# Fitting a nanobody to an RNA polymerase alpha C-terminal domain

How does a binder grip a surface with so few large side chains? This site, on an RNA polymerase alpha subunit C-terminal domain-containing protein from Bosea, combines helical surface with a long loop rich in glycine, alanine and proline. A binder must make do with small nonpolar patches, exposed backbone and an occasional charge.

The target sequence: MPHRLPRVARNVLLHGRYAHVGGRSLKQRGQKLSEIAAAYSLGELLEEPGIGLTRAREIEAWLNLQGLGLRPAVPIAMTASAPANLGG

The starting binder, a 121-residue nanobody: QVQLQESGGGLVQAGGSLRLSCTYSGQTLRRQVFGWFRQAPGKERETVATIYVISGITQYADAVKGRFTISRDNAKDTVYLEMNSLKPEDTAVYYCASSLWSGSSYIFDNWGQGTQVTVSS

Predicted structure:
Amino acid sequence: MPHRLPRVARNVLLHGRYAHVGGRSLKQRGQKLSEIAAAYSLGELLEEPGIGLTRAREIEAWLNLQGLGLRPAVPIAMTASAPANLGG
Amino acid sequence: QVQLQESGGGLVQAGGSLRLSCTYSGQTLRRQVFGWFRQAPGKERETVATIYVISGITQYADAVKGRFTISRDNAKDTVYLEMNSLKPEDTAVYYCASSLWSGSSYIFDNWGQGTQVTVSS
């Protein structure tokens, strides 16, 4: 299964609001697209020109295949898997 | 494999300030989010603040917005919580934690031992 983004999505990540997360050059940014994408929430992706829900969900799915996720819009809550009572 | 150690807690008067530190060591691969949590006596542990290590984006619980600041010094492997304008309601054990992506959400599965913060009136 290919792990490539469509060109529209790639261009948004290279030039959008979090492009700087990948570095100063397009080459550096191209090597860190997953880090750039992980900076976005879903709502923030939808604010980028040319990104509708279909494209935003494609970016999310591509990111998830790499073991990462979009930033949630609200603070991450403590999960049920967190230890509740540690001795010591 | 990540070890987390909190420090900087103590007793402080209302209106005062403290800075908590969380040093981390070991394997931090895919640890994209660090957070501060707190648990007051008889209450459930709650989120205070989180920081995304790659982007530097921060998020805060409403009760602490404007008073607390989370930050990270990547060179020192340390996450900080600067607490200003402290109130007696901020009294709690404060925990540092790190997260992994579970496939559907970020889960905080790695916790420090906690540091006590006591704010007297």
């Amino acid at each position: 299964m290919p792990h490539r983004l469509p060109r529209v999505a790639r261009n948004v990540l290279l030039h959008g609001r979090y492009a700087h997360v990948g570095g100063r050059s397009l080459k550096q940014r191209g090597q860190k697209l997953s880090e750039i994408a992980a900076a976005y929430s879903l709502g923030e992706l939808l604010e980028e020109p040319g990104i509708g829900l279909t494209r935003a969900r494609e970016i999310e799915a591509w990111l998830n295949l790499q073991g990462l996720g979009l930033r949630p819009a609200v603070p991450i809550a403590m999960t049920a898997s967190a230890p509740a009572n540690l001795g010591g | 494999q990540v070890q987390l150690q909190e420090s900087g807690g103590g007793l402080v008067q209302a209106g005062g300030s403290l800075r908590l530190s969380c040093t981390y060591s070991g394997q931090t691969l895919r640890r994209q989010v660090f957070g501060w949590f707190r648990q007051a006596p008889g209450k459930e542990r709650e989120t205070v603040a989180t920081i995304y290590v790659i982007s530097g984006i921060t998020q805060y619980a409403d009760a602490v917005k404007g008073r607390f600041t989370i930050s990270r010094d990547n060179a020192k492997d340390t996450v900080y919580l600067e607490m200003n304008s402290l109130k007696p309601e901020d009294t709690a054990v404060y925990y540092c934690a790190s997260s992994l992506w579970s496939g559907s959400s970020y889960i905080f599965d790695n916790w420090g031992q906690g540091t006590q913060v006591t704010v007297s009136s």

Numbering runs sequentially along each chain, without an antibody numbering scheme. All structures and mutation effects here are computed predictions, not measurements. Mutations are always in the binder, and each variant is compared with the current lead, initially the starting design.

## 1. W101Q/Y106H

In CDR3, W101 lies against the target's G67, L68 and G69, while Y106 touches G69 and I76 and hydrogen-bonds to the G69 backbone. Which is predicted to bind more tightly, W101Q/Y106H or the current lead?

The lead is. The variant has no reliable modelled pose. Smaller, more polar side chains may cover this loop poorly, though either mutation could be responsible.

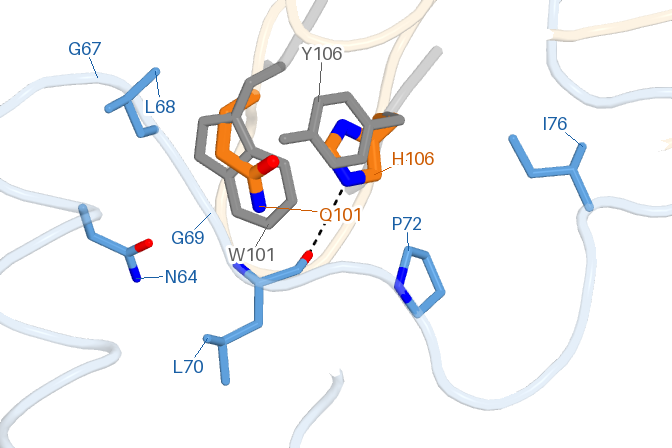
W101Q/Y106H near target residues G67, L68, G69 and I76, with old side chains in gray, new ones in orange and the target in blue. In every panel, a dashed line is a polar contact in that particular model; the description keeps to bonds found in a majority of the models.

## 2. Y52T/Y106K

Y52, in CDR2, rests on the target's R71 and P72, and Y106 spans G69 and I76. If we introduce Y52T/Y106K, does predicted binding go down?

Yes, it drops, and the binder cannot be placed with confidence. Losing both aromatic rings probably costs packing, and lysine brings charge to a largely nonpolar stretch.

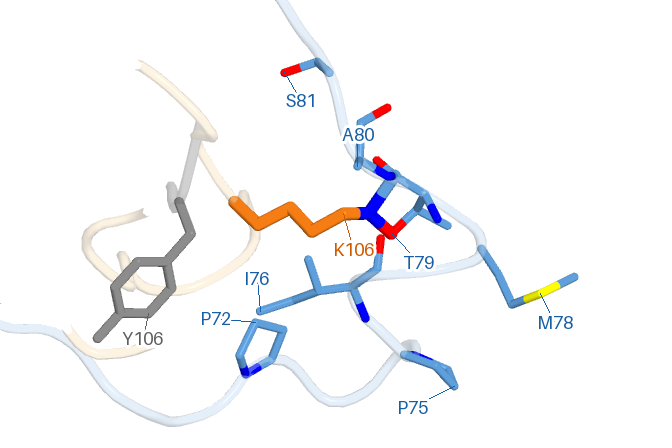
Y106K with target residues P72, P75, I76 and M78.

## 3. Q32E/Y106H

Q32, in CDR1, touches the target's L68, next to the G69 that Y106 contacts. Is Q32E/Y106H expected to increase affinity?

No, a decrease is expected, and the pose is again uncertain. A carboxylate may be unwelcome beside leucine. Histidine at 106 also appears in variant 1, but is never tested alone.

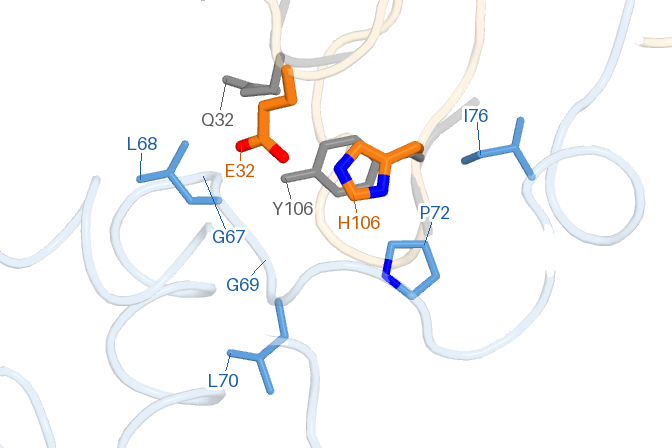
Y106H/Q32E with target residues G67, L68, G69 and I76.

## 4. I57V/I107L

The binder's I57 sits against the target's Y18 and R71, while I107 only grazes S81. Is the predicted effect of I57V/I107L enhancing, neutral or detrimental?

It is about neutral, so the lead stays. V57 keeps the same partners and L107 meets T79. The binder's Y52 also reaches I76, and F108 makes a backbone hydrogen bond with T79. These conservative swaps seem to rearrange the contacts without a net gain.

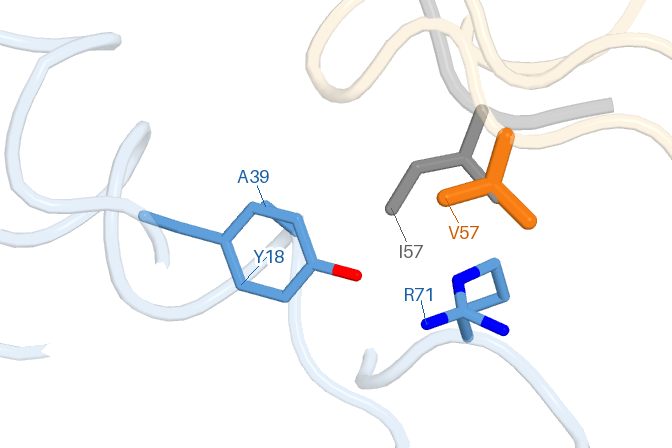
I57V with target residues Y18, A39 and R71.

## 5. Y106L

Here Y106, with its hold on the target's G69 and I76, changes alone. Which has the tighter predicted binding, Y106L or the current lead?

Neither; they look equivalent, and tyrosine stays. L106 nestles against P72 and I76, while the binder's Q32 takes up hydrogen bonding to the G69 backbone. Nonpolar bulk apparently suffices at 106, which would fit the poorer variants carrying histidine or lysine.

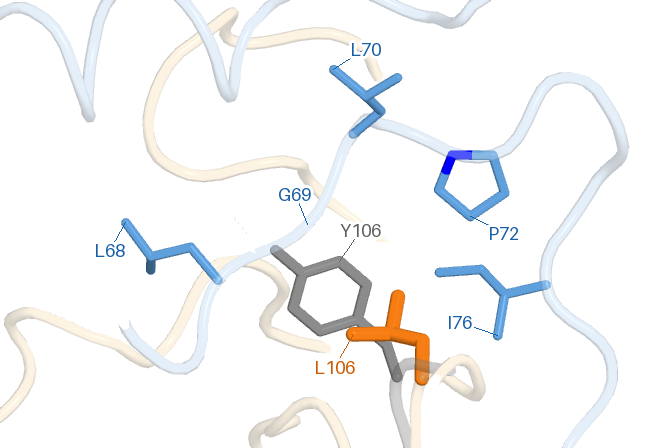
Y106L with target residues G69, P72 and I76.

## 6. R30D/S55W

The binder's R30 hydrogen-bonds to the backbone of the target's Q66, and S55 touches A39. Does R30D/S55W lower predicted binding?

Yes, it falls, and no dependable pose emerges. Aspartate cannot donate arginine's hydrogen bond, and tryptophan may crowd the target's helix. Their effects cannot be separated.

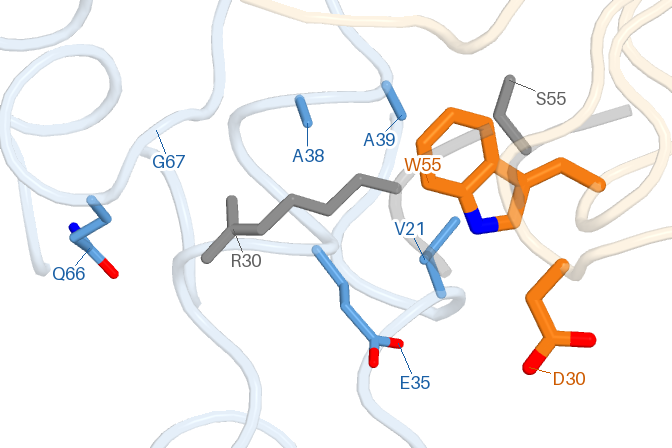
S55W/R30D with target residues E35, A38, A39 and Q66.

## 7. I107G

I107 makes only glancing contact with the target's S81. Should we expect I107G to raise affinity?

No, little change is expected, and the lead stands. G107 has no persistent partner on the target. Since both leucine and glycine are tolerated, this side chain probably contributes little.

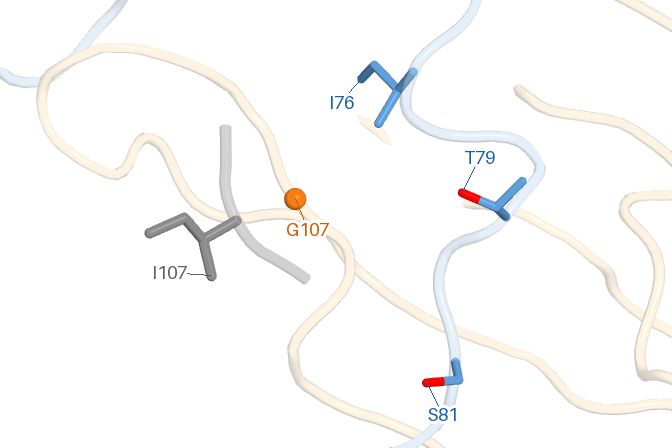
I107G with target residues I76, T79 and S81.

## 8. W101F/F108L

W101 covers the target's G67 through G69, and F108 leans on I76. How should we class the predicted effect of W101F/F108L: enhancing, neutral or detrimental?

It is enhancing, and this variant becomes the current lead. The binder shifts: F101 retains the loop contacts and adds N64, L108 stays on I76, and Y106 gains P72. Smaller side chains that remain hydrophobic may let CDR3 settle better, though neither mutation can take the credit alone.

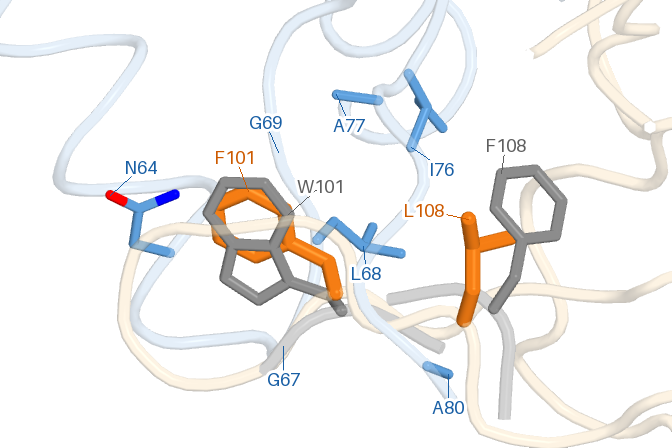
W101F/F108L with target residues N64, G67, L68, G69 and I76.

## 9. Q59Y

In the new lead, Q59 touches the target's R71 and P75 and hydrogen-bonds to the P72 backbone. Is Q59Y or the current lead predicted to hold more tightly?

The lead is. Y59 keeps only P75, and the pose moves. The binder's T47 loses its hydrogen bond to the I76 backbone, and I57 leaves A39. Glutamine's flexible amide likely meets the target backbone in a way a rigid ring cannot.

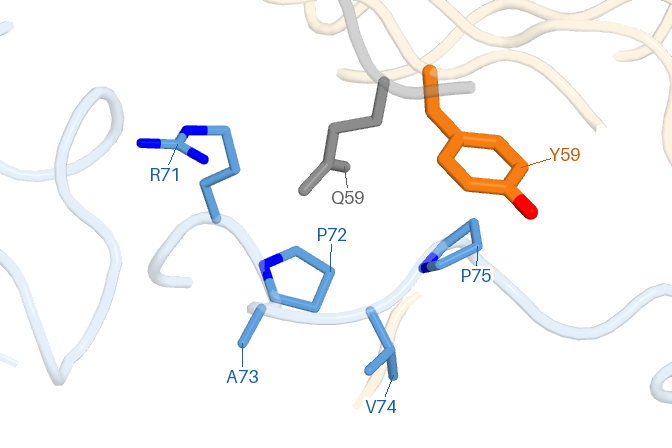
Q59Y with target residues R71, P72 and P75.

## 10. Y52Q/Q59M

Y52 and Q59 both engage the target's R71 and P72, with Q59 extending to P75. If we make Y52Q/Q59M, does predicted binding weaken?

Yes, sharply, and the pose becomes unreliable. The pair removes a ring at 52 and a hydrogen-bonding amide at 59, which may together undo the grip on this segment.

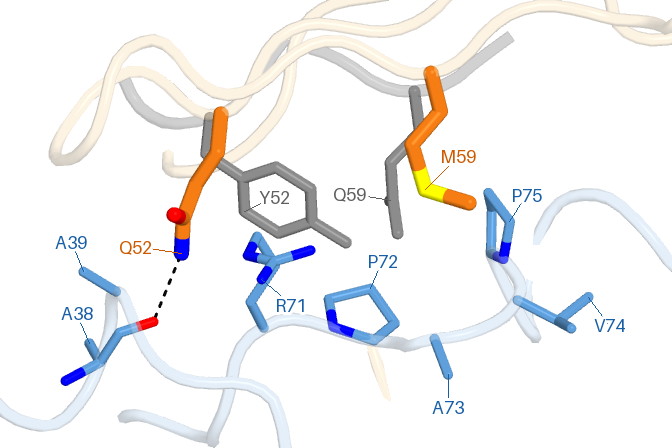
Q59M/Y52Q with target residues R71, P72 and P75.

## 11. I54A

The binder's I54 presses against the target's helical E35. Is I54A expected to improve affinity?

Yes, an increase is expected, and I54A joins the lead. A54 still touches E35, while the binder's T47 gains P75 and Y52 gains I76. A methyl group probably fits beside the helix more easily than a branched chain, letting other residues close in.

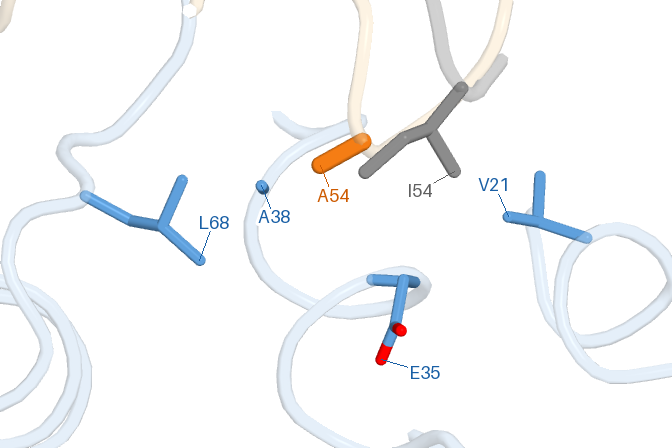
I54A with target residues V21, E35, A38 and L68.

## 12. Y52A

Y52 now lies across the target's R71, P72 and I76. Would Y52A be enhancing, neutral or detrimental for predicted affinity?

It is strongly detrimental. A52 scarcely reaches R71, and the binder shifts, parting T47 from P75, I57 from A39 and Q59 from R71. New hydrogen bonds from Q32 and Y106 to the target's G69 and L70 backbone do not compensate. The ring appears to anchor its neighbors, consistent with the losses in variants carrying threonine or glutamine here.

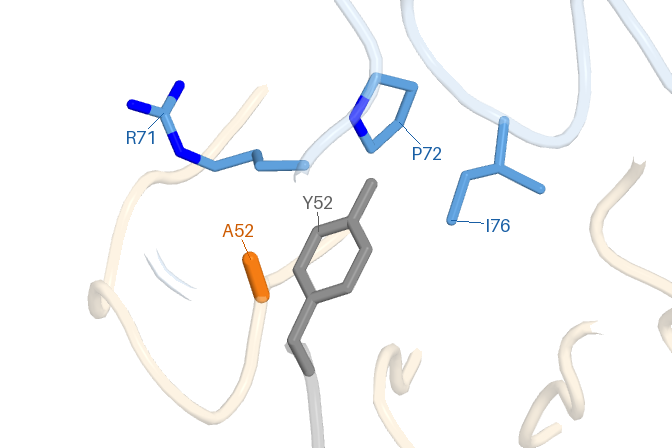
Y52A with target residues R71, P72 and I76.

## 13. R30K/S99G

In the current lead, neither R30 nor S99 has a lasting contact with the target. Which is predicted to bind more tightly, R30K/S99G or that lead?

The variant is, and it becomes the new lead. K30 and G99 make no stable contact either. Elsewhere, Q32 gains a hydrogen bond to the target's G67 backbone and Y106 lets go of I76. The contacts do not readily explain the gain, which may come indirectly from loop shape.

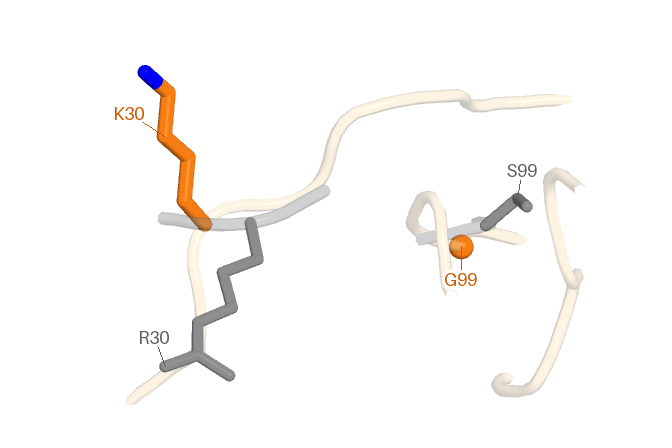
R30K/S99G, with no target residue close enough to be drawn.

## 14. A54P/S55G

A54 now touches the target's E35 and L68, and S55 rests on A39. Does predicted binding go down with A54P/S55G?

Yes, by a wide margin. P54 meets A38 instead, G55 only skims V21 and E35, and the binder's Q59 loses R71. Rigid proline beside flexible glycine may reshape the CDR2 turn, so small size alone seems insufficient here.

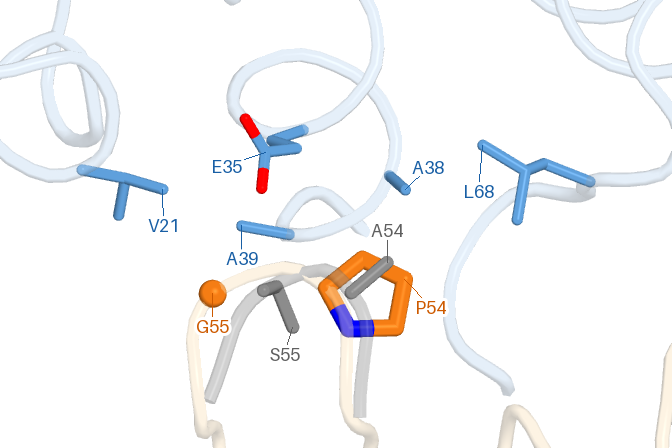
A54P/S55G with target residues V21, E35, A38, A39 and L68.

## 15. Y52F/F101R

Y52 covers the target's R71, P72 and I76, while F101 covers N64 and G67 through G69. Is Y52F/F101R expected to strengthen binding?

No, a large decrease is expected. F52 keeps the same partners. R101 touches N64 and L68 and hydrogen-bonds to N64 and the L68 backbone, but gives up both glycines. The binder's Q32 also loses L68, Q59 loses P75 and Y106 loses its packing on G69. The new polar bonds seem a poor trade for a flat ring.

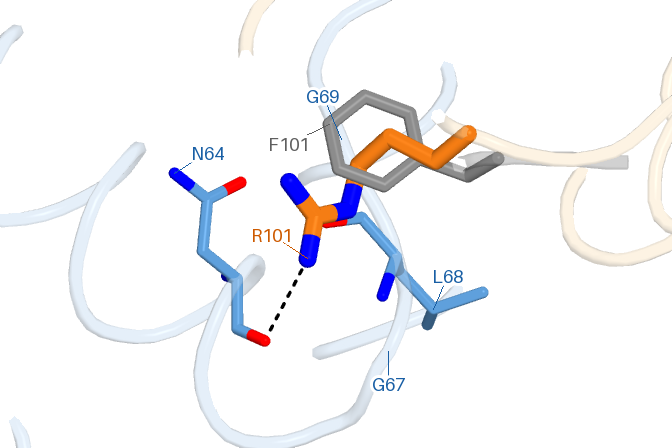
F101R with target residues N64, G67, L68 and G69.

## 16. S55G/F101V

S55 contacts the target's A39, and F101 lies over N64 and G67 through G69. Is S55G/F101V predicted to be enhancing, neutral or detrimental?

It is severely detrimental. The pose shifts, leaving V101 on P72 and G55 brushing V21, E35, A38 and A39. The binder's K30 gains a salt bridge with E35 and, with R31, meets L68. However, Q32 loses G67 and L68, and T47 loses its I76 hydrogen bond. Valine may be too short to cover the loop, though S55G, shared with variant 14, could also be responsible.

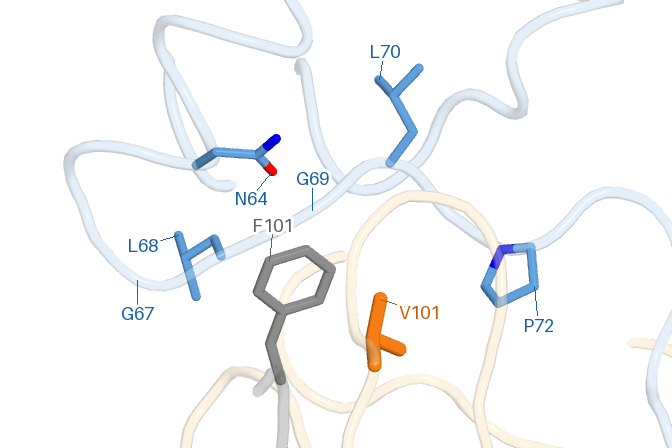
F101V with target residues N64, G67, L68, G69 and P72.

## 17. Y52F

Y52F alone removes just the hydroxyl from the ring lying on the target's R71, P72 and I76. Which is predicted to bind more tightly, this variant or the current lead?

The lead is. F52 touches the same residues, so the contacts do not explain the loss. The drop is smaller than in variant 15, suggesting that F101R adds a penalty of its own.

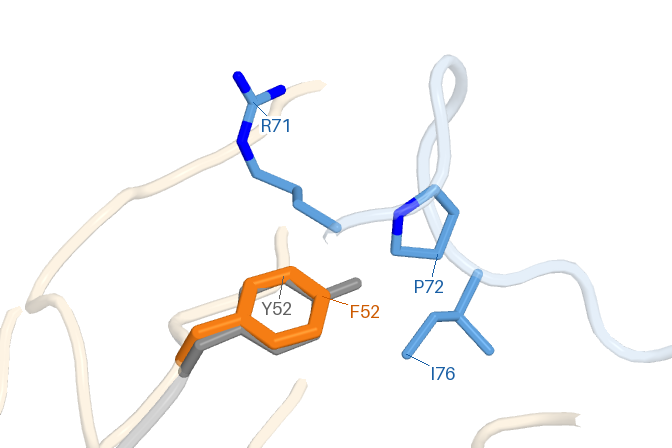
Y52F with target residues R71, P72 and I76.

## What this target wants

The best design is variant 13, carrying R30K/I54A/S99G/W101F/F108L. Its predicted binding is far better than the starting design's, although the modelled interface is only moderately confident.

Its sequence: QVQLQESGGGLVQAGGSLRLSCTYSGQTLKRQVFGWFRQAPGKERETVATIYVASGITQYADAVKGRFTISRDNAKDTVYLEMNSLKPEDTAVYYCASGLFSGSSYILDNWGQGTQVTVSS

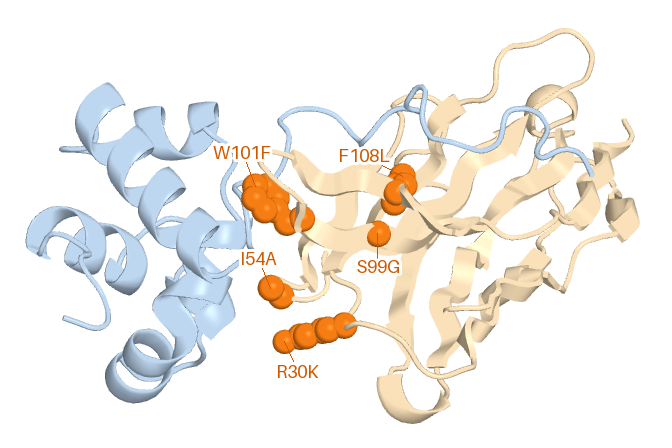
The final complex, with the target in pale blue, the binder in pale orange and side chains that differ from the start as orange spheres.

The predictions favor a binder that covers the target's long loop with nonpolar surface and hydrogen-bonds to its backbone. Tyrosine is preferred at binder position 52, over R71, P72 and I76, and glutamine at 59, bonding to P72. Phenylalanine at 101 covers N64 and G67 through G69, and is favored together with leucine at 108 on I76. Against the helix, alanine at 54 and serine at 55 fare best.

The binder's Q32 and T47 add hydrogen bonds to the target backbone, and its framework residues F37, R45 and W111 gather around the target's M78. Position 106 accepts tyrosine or leucine, and 107 is permissive. K30 and G99 are favored as a pair, for unclear reasons.

The predictions argue against replacing Y52, even with phenylalanine, or putting tyrosine at 59. With less certainty, because these mutations come in pairs, they also disfavor polar or short side chains at 101, histidine or lysine at 106, acids at 30 or 32, proline at 54, and glycine or tryptophan at 55.